Researcher: The target is a cytosolic protein from Flavobacteriales: MGLFSNFLKGSEENKNSVEVQWVLLTEKSQIEEIILKSTTKPALIFKHSTRCGVSRMALKNFERGFDIAKTDLTLYFLDILKYRELSNEISDKFGVHHQSPQILLIKNKSVIYHDSHYQISIETVKGALLK

The starting design is a 69-residue minibinder: SPYAEAAELSQEDFQDNFESIRIMHRKIRKGQAAGENLDAYGITEDYQREILDQLRAHDQEYRRRKAAQ

This is the structural model for those sequences.
């Protein structure tokens, strides 16, 4: 009986994959929520231009390589074409010059890592989270 | 197509996209000159080709918008 159960558990684990769960950033009040919640759980904001091939490729690469548990990081998605005012407020509030695509990693109310374009790195995000 | 996408953008969104594409292209050239391993960032030949296609499309659209001023 136990051998049969162990076999089934092994098959289920092989089918699991990390799915990227995006929280859509669409309102100003969410920026304050991100800052406050970052004291208990880090947040990453991904600035994306939906009509830019560079940004689409960067998003695909990020999602393909993403392997951080959702209990360790909250992911926010910002459509900068639709919500340009939010992108500007993030740049002003954190003092990070706007670029697209761009990520900002926020922990304890401050940006502990940001990068853009091909330099966006999940490995660097993981390293920054350990510090 | 990258040409149709570029043509449909507002002036502000077009300028942002075009700047991002130019910056990305320059960063790739700089990394190549510095001997960076671009494959480690997922920058394949196909990806570089897509960036060049986007650059050409936005450059053409820039010239079209300039001529219409």
């Amino acid at each position: 009986m136990g051998l049969f159960s162990n076999f089934l558990k092994g098959s289920e684990e092989n089918k699991n994959s990390v799915e990227v769960q995006w929280v859509l950033l669409t309102e100003k009040s969410q920026i304050e929520e991100i800052i406050l919640k970052s004291t208990t759980k880090p947040a990453l904001i991904f600035k994306h231009s939906t009509r830019c091939g560079v940004s689409r490729m960067a998003l695909k690469n990020f999602e393909r390589g993403f392997d951080i548990a959702k209990t360790d990081l909250t992911l926010y998605f910002l459509d900068i074409l639709k919500y340009r005012e939010l992108s500007n407020e993030i740049s002003d509030k954190f003092g990070v010059h706007h670029q697209s695509p761009q990520i900002l990693l926020i922990k304890n109310k401050s940006v502990i890592y940001h990068d853009s374009h091909y330099q966006i790195s999940i490995e660097t995000v993981k390293g920054a989270l350990l510090k | 197509s990258p040409y149709a996408e570029a043509a449909e953008l507002s002036q502000e969104d077009f300028q942002d996209n075009f700047e991002s594409i130019r910056i990305m292209h320059r960063k790739i050239r700089k990394g190549q000159a510095a001997g960076e391993n671009l494959d480690a960032y997922g920058i394949t030949e196909d990806y570089q080709r897509e960036i060049l296609d986007q650059l050409r499309a936005h450059d053409q659209e820039y010239r079209r918008r300039k001529a219409a001023q």

How does it sit?

Modeller: All structures and outcomes here are computed, not measured. The binder's second helix runs along the target. At one end, its Glu12, Asp13 and Asp16 form salt bridges with target Arg84. Midway, its Asn17 and Ser20 hydrogen-bond to target loops, and farther along its Ile21 and Met24 rest against target Val54. The following binder loop gathers around target Tyr118, and the third helix lies over target Gly53, Val54 and Met57.

Researcher: What comes of giving the binder asparagine in place of Asp13, aspartate in place of Glu36 and tryptophan in place of Tyr47?

Modeller: It is a far poorer predicted binder, with no reliable placement. Asp13 pairs with target Arg84, Glu36 hydrogen-bonds to target Tyr118, and Tyr47 to the backbone of target Val54. Lost charge, shorter reach or added bulk could each be responsible. The start remains the working design.

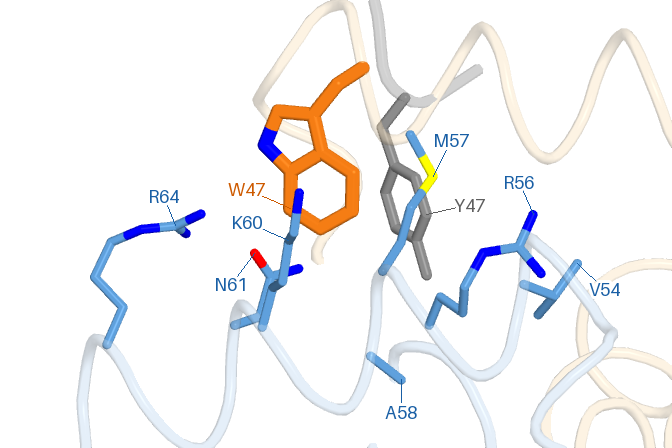
Tryptophan (orange) in place of Tyr47 (gray), overlaid on the earlier pose near target Val54 and Met57 (blue). In every panel, a dashed line is a polar contact in that particular model; only those that persist from model to model count as bonds in the text.

Researcher: And isoleucine in place of Leu9, with arginine in place of Met24?

Modeller: Predicted affinity is much lower, and no trustworthy pose emerges. Leu9 touches target Arg51, while Met24 nestles among target Val54, His117 and Tyr118. A charge probably suits that largely nonpolar patch badly, though neither edit is tested alone.

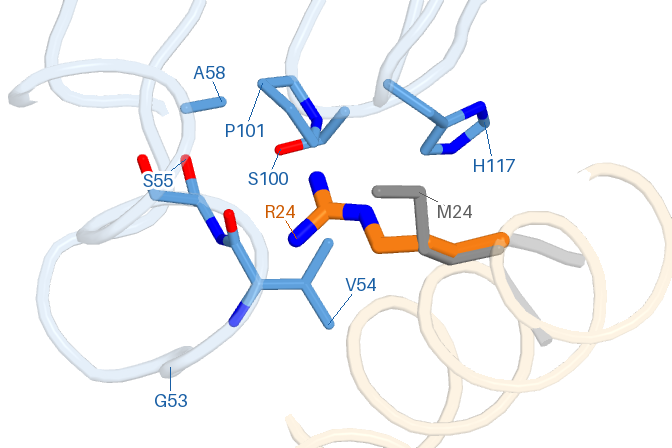
Arginine in place of Met24, overlaid on the earlier pose near target Val54 and His117.

Researcher: What about aspartate in place of Glu5, asparagine in place of Asp16, proline in place of Lys27 and glutamine in place of Glu36?

Modeller: By the model, this is far less likely to bind, and its position is uncertain. Glu5 and Asp16 pair with target Arg56 and Arg84 respectively, and Lys27 and Glu36 contact target Tyr118. Neutralizing Asp16 forfeits a salt bridge, and proline may distort the main binding helix.

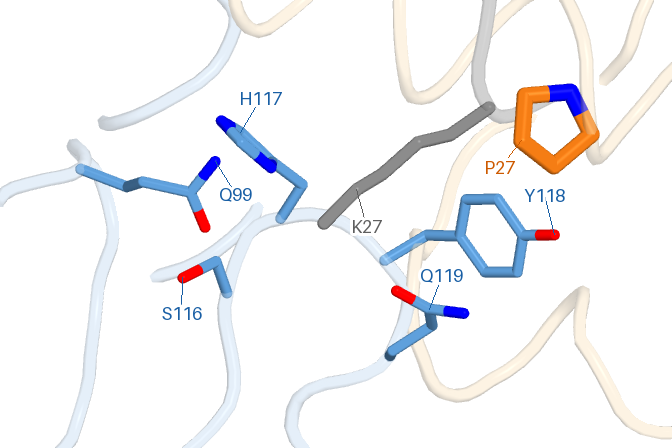
Proline in place of Lys27, overlaid on the earlier pose near target His117 and Tyr118.

Researcher: This round has phenylalanine in place of Leu9, leucine in place of Glu36, valine in place of Leu38 and tryptophan in place of Tyr41.

Modeller: Predicted affinity is about the same, so the working design stays. Phe9 keeps target Arg51 and adds Leu81, but the pose shifts and the other edited residues let go of target Tyr118. Those loop contacts may be dispensable, or gains elsewhere may offset them.

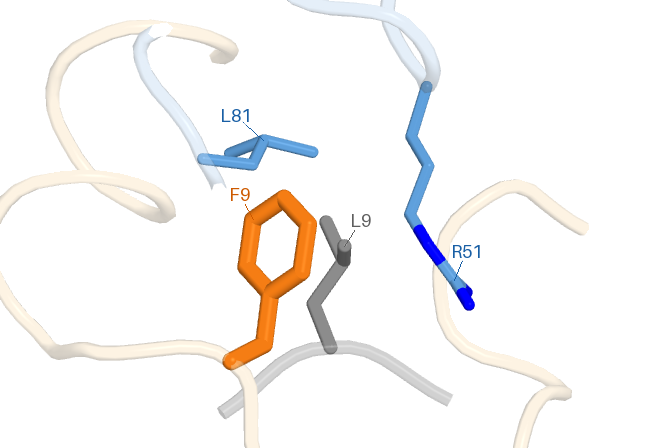
Phenylalanine in place of Leu9, with target Arg51 and Leu81.

Researcher: Suppose phenylalanine in place of Leu9 comes with arginine in place of Lys27 and glutamate in place of Gln54?

Modeller: That is a better predicted binder and becomes the working design. Phe9 again reaches target Leu81 in a shifted pose. Arg27 stays against target Tyr118 but loses lysine's hold on target His117. Glu54 hydrogen-bonds to the backbone of target Gly53, which glutamine only rests against. That bond may help anchor the third helix, but the credit can't be divided.

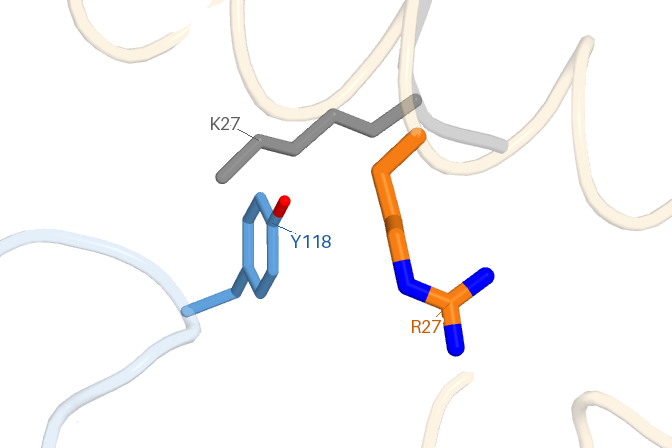
Arginine in place of Lys27 beside target Tyr118, with the old binder overlaid on the new pose.

Researcher: How about tyrosine in place of Pro2 and glutamate in place of Ser20?

Modeller: Predicted affinity is lower. Tyr2 adds target Cys52 to proline's contact with target Arg51. Ser20 touches only target Val54, whereas glutamate also reaches target Cys52, Ser100 and Pro101. Meanwhile, binder Glu54 loses its backbone bond. Crowding a charge into this spot may cost more than the added contacts return.

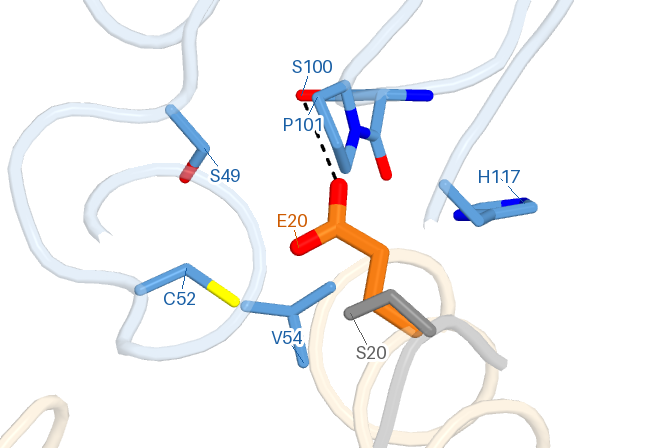
Glutamate in place of Ser20, with target Cys52, Val54, Ser100 and Pro101.

Researcher: Take alanine in place of Glu5, valine in place of Ala7 and serine in place of Asp16.

Modeller: The result is a much poorer predicted binder that cannot be placed with confidence. Ala7 has no steady target contact, but Glu5 and Asp16 pair with target Arg51 and Arg84 respectively, so removing those acids is the likelier cause.

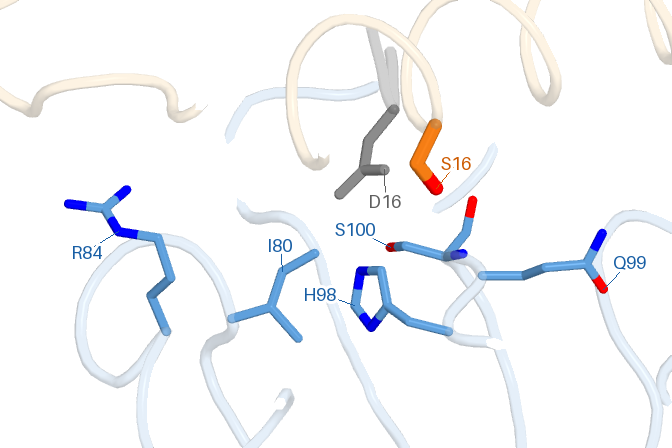
Serine in place of Asp16, with target Arg84 and His98.

Researcher: And threonine in place of Asp13, leucine in place of Ile23, methionine in place of Tyr47 and valine in place of Glu54?

Modeller: Binding is much less likely by the model, with no dependable pose. The edits put widely spread contacts at risk: Asp13 with target Arg84, Ile23 with target His117 and Tyr118, and Tyr47 and Glu54 with target Gly53. No single cause stands out.

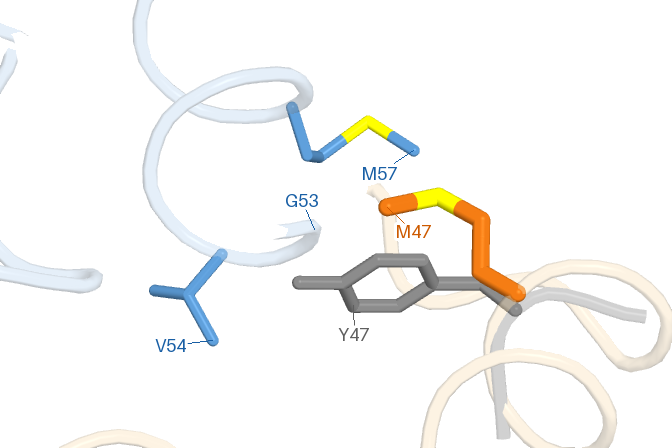
Methionine in place of Tyr47, overlaid on the earlier pose near target Gly53 and Met57.

Researcher: What of asparagine in place of Ser20, with valine in place of Glu54?

Modeller: Predicted affinity is far lower, and the pose is unresolved. Asparagine may crowd serine's place beside target Val54, and valine's side chain cannot reproduce glutamate's hydrogen bond to target Gly53.

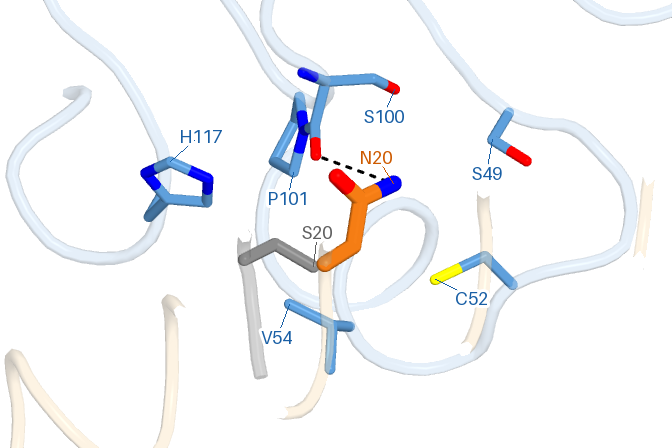
Asparagine in place of Ser20, with target Val54 and Ser100.

Researcher: Next is arginine in place of Glu19 and leucine in place of Arg27.

Modeller: It is about equally likely to bind, by the model, and is not carried forward. Arg19 only grazes target Gln99, to which glutamate hydrogen-bonds. Leu27 keeps target Tyr118 and adds the target's Leu3, Phe4 and Phe7. Those nonpolar partners suit leucine, yet the edits together bring no clear gain.

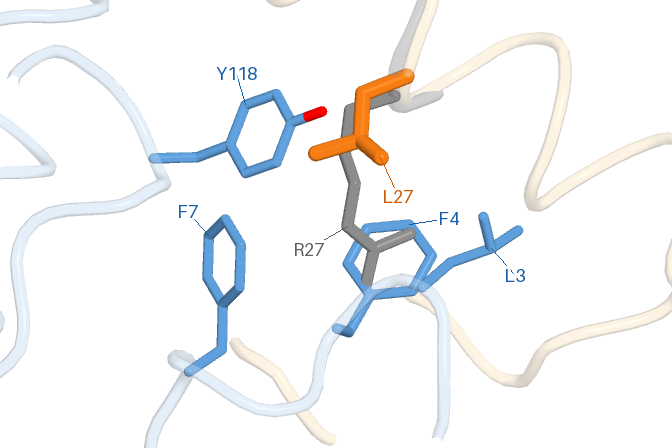
Leucine in place of Arg27 near target Leu3, Phe4, Phe7 and Tyr118, with the old binder overlaid on the new pose.

Researcher: What happens with tryptophan in place of Glu12 and phenylalanine in place of Ser20?

Modeller: They make a far poorer predicted binder, without a credible pose. Glu12 lies against target Arg84 and Ser20 against target Val54. A large ring replacing that small serine could hold the helix off the surface, though tryptophan may contribute.

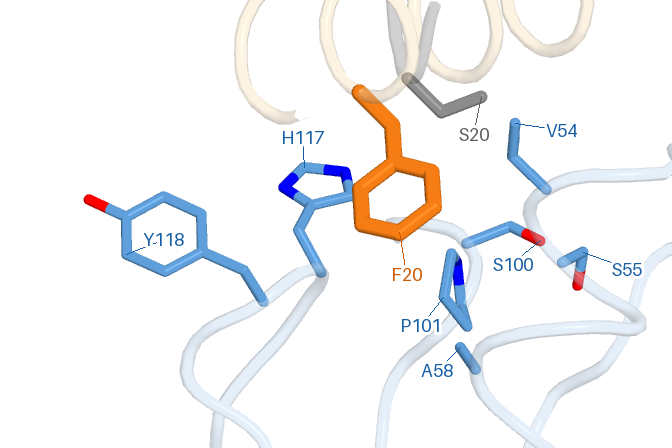
Phenylalanine in place of Ser20, with target Val54, Pro101 and His117.

Researcher: And aspartate in place of Ser1, glutamine in place of Glu12, histidine in place of Asn17 and arginine in place of Lys30?

Modeller: Predicted affinity is higher, and all these edits enter the working design. Gln12 trades contact with target Arg84 for a hydrogen bond to target Asn88. His17 sits against target Cys52, as asparagine does. Asp1 stays clear of the interface and Arg30 just brushes target Leu3, while binder Met24 and Arg27 gain target Phe4 and Leu3 respectively. Which edit matters is unclear.

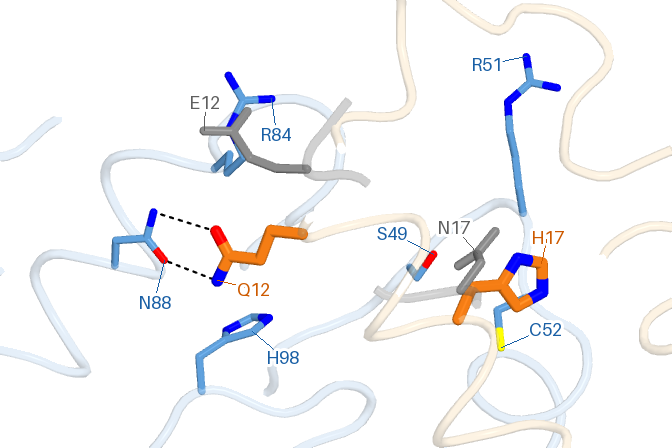
Histidine in place of Asn17 and glutamine in place of Glu12, with target Cys52, Arg84 and Asn88.

Researcher: Consider asparagine in place of Asp13, isoleucine in place of Arg27 and serine in place of Glu50.

Modeller: The model finds this far less likely to bind and cannot settle its position. Neutral side chains cannot keep Asp13's salt bridge to target Arg84 or Glu50's to target Arg56. Isoleucine also lacks the polar tip of Arg27, a residue that hydrogen-bonds to target Leu3 and Tyr118.

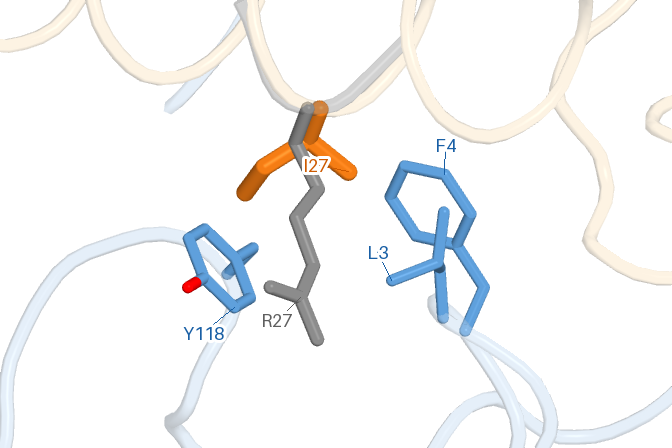
Isoleucine in place of Arg27, overlaid on the earlier pose near target Leu3, Phe4 and Tyr118.

Researcher: How do leucine in place of Phe9 and leucine in place of Glu19 fare?

Modeller: They give a better predicted binder, now the working design. Leu9 loses phenylalanine's contact with target Arg51 and only skims target Leu81, and Leu19 gives up the bond to target Gln99. Binder Asp16 and His17 gain contact with target Ser100 and Arg51 respectively, but other contacts vanish, including binder Gln12's bond to target Asn88. The contacts don't readily explain the gain.

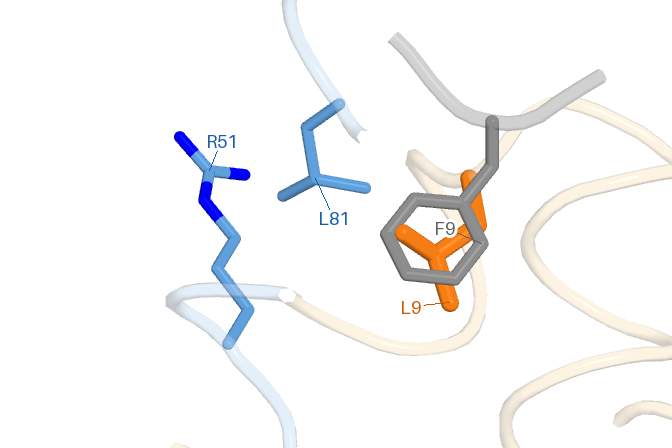
Leucine in place of Phe9, with target Arg51 and Leu81.

Researcher: What about asparagine in place of Asp16 and isoleucine in place of His17?

Modeller: Predicted affinity is much lower. Asn16 still hydrogen-bonds to target His98 but loses the salt bridge to target Arg84. Ile17 stays against target Ser49 and Cys52 without histidine's hydrogen bond to that serine. This suggests that filling the space is not enough without the charge, the polar group or both.

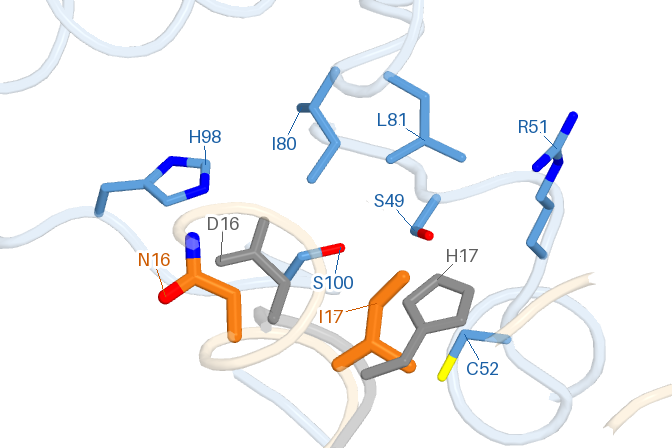
Isoleucine in place of His17 and asparagine in place of Asp16, with target Ser49, Cys52 and His98.

Researcher: This round brings tyrosine in place of Asp16, isoleucine in place of Tyr41, tyrosine in place of Ile43 and tyrosine in place of Glu54.

Modeller: It is a much poorer predicted binder, with no convincing placement. Tyr41 and Ile43 hardly engage the target, so the lost acids are stronger suspects: Asp16 holds target Arg84 and His98, and Glu54 holds target Gly53 and Arg56.

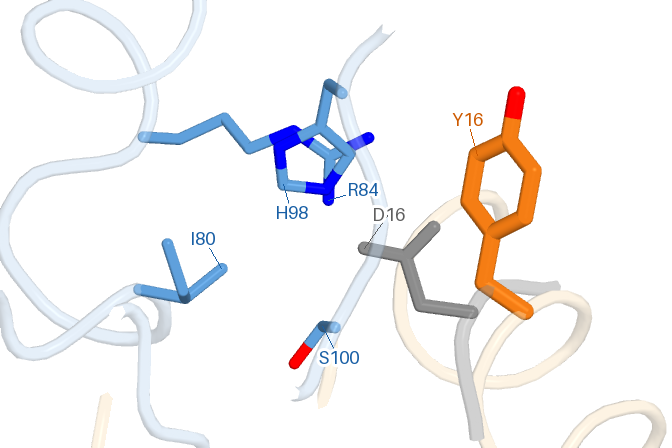
Tyrosine in place of Asp16, overlaid on the earlier pose near target Arg84 and His98.

Researcher: And isoleucine in place of His17, glutamine in place of Ser20 and valine in place of Ile21?

Modeller: By the model, binding is far less likely. Ile17 keeps target Cys52 but loses Ser49 and Arg51. Val21, like isoleucine, makes only glancing contact. Gln20 gains a hydrogen bond to target His117, yet binder Ile23 loses that residue and binder Asp16 loses target His98 and Ser100. The longer side chain may displace its neighbours.

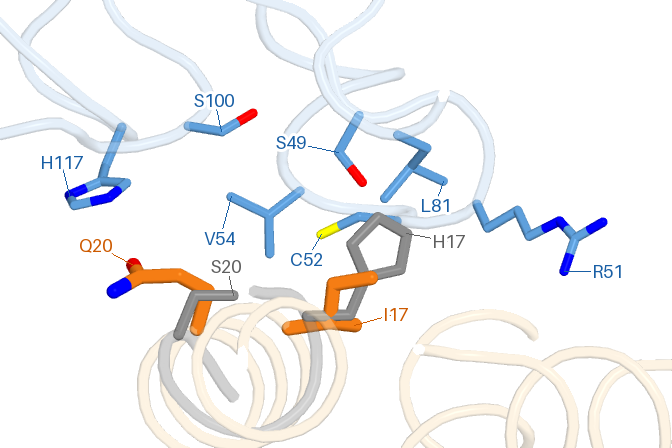
Isoleucine in place of His17 and glutamine in place of Ser20, with target Ser49, Cys52, Val54 and His117.

Researcher: What comes of lysine in place of Asp13, threonine in place of Asp16 and tryptophan in place of Ile43?

Modeller: Predicted affinity is far lower, and no reliable pose appears. Ile43 has no lasting target contact, but the aspartates pair with target Arg84. Threonine offers it no countercharge, and lysine probably repels it.

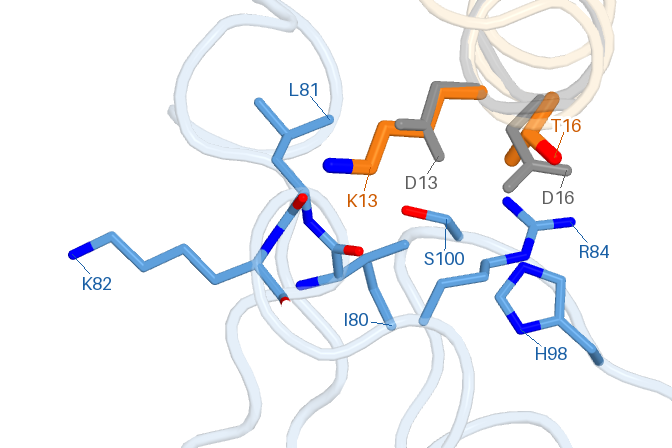
Threonine in place of Asp16 and lysine in place of Asp13, overlaid on the earlier pose near target Leu81, Arg84 and His98.

Researcher: Which design is best overall?

Modeller: The working design, a far better predicted binder than the start. It carries Asp1, Gln12, His17, Leu19, Arg27, Arg30 and Glu54, with Leu9 restored: DPYAEAAELSQQDFQDHFLSIRIMHRRIRRGQAAGENLDAYGITEDYQREILDELRAHDQEYRRRKAAQ

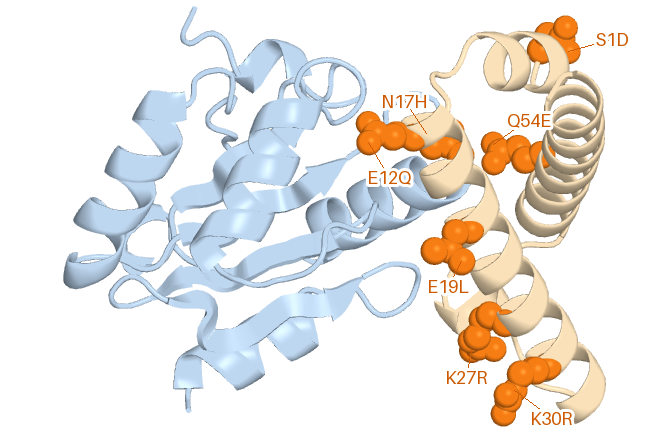
The final complex, with the target pale blue, the binder pale orange and side chains that differ from the start as orange spheres.

Researcher: So what does this target want from a binder?

Modeller: Since the edits come in groups, each preference is an inference. The predictions favor acids facing the target's arginines: binder Asp13 and Asp16 at target Arg84, and binder Glu50 and Glu54 at target Arg56. Binder Glu8 also pairs with target Arg51, though it is never varied.

Mid-helix, they favor a hydrogen-bonding side chain such as histidine at binder position 17, facing target Ser49, and a small serine at 20 beside target Val54. Nonpolar Ile23 and Met24 on the binder cover the patch around target Tyr118, and the binder's aromatic Tyr47 combines contact with target Met57 and a backbone bond to target Gly53. Binder position 27 accommodates lysine, arginine or leucine, and the following loop seems fairly tolerant.

The predictions argue against neutralizing or reversing the charges at binder positions 13 and 16, enlarging 20, or making 17 nonpolar. On thinner evidence, they also disfavor a charge at 24 and proline within the binding helix.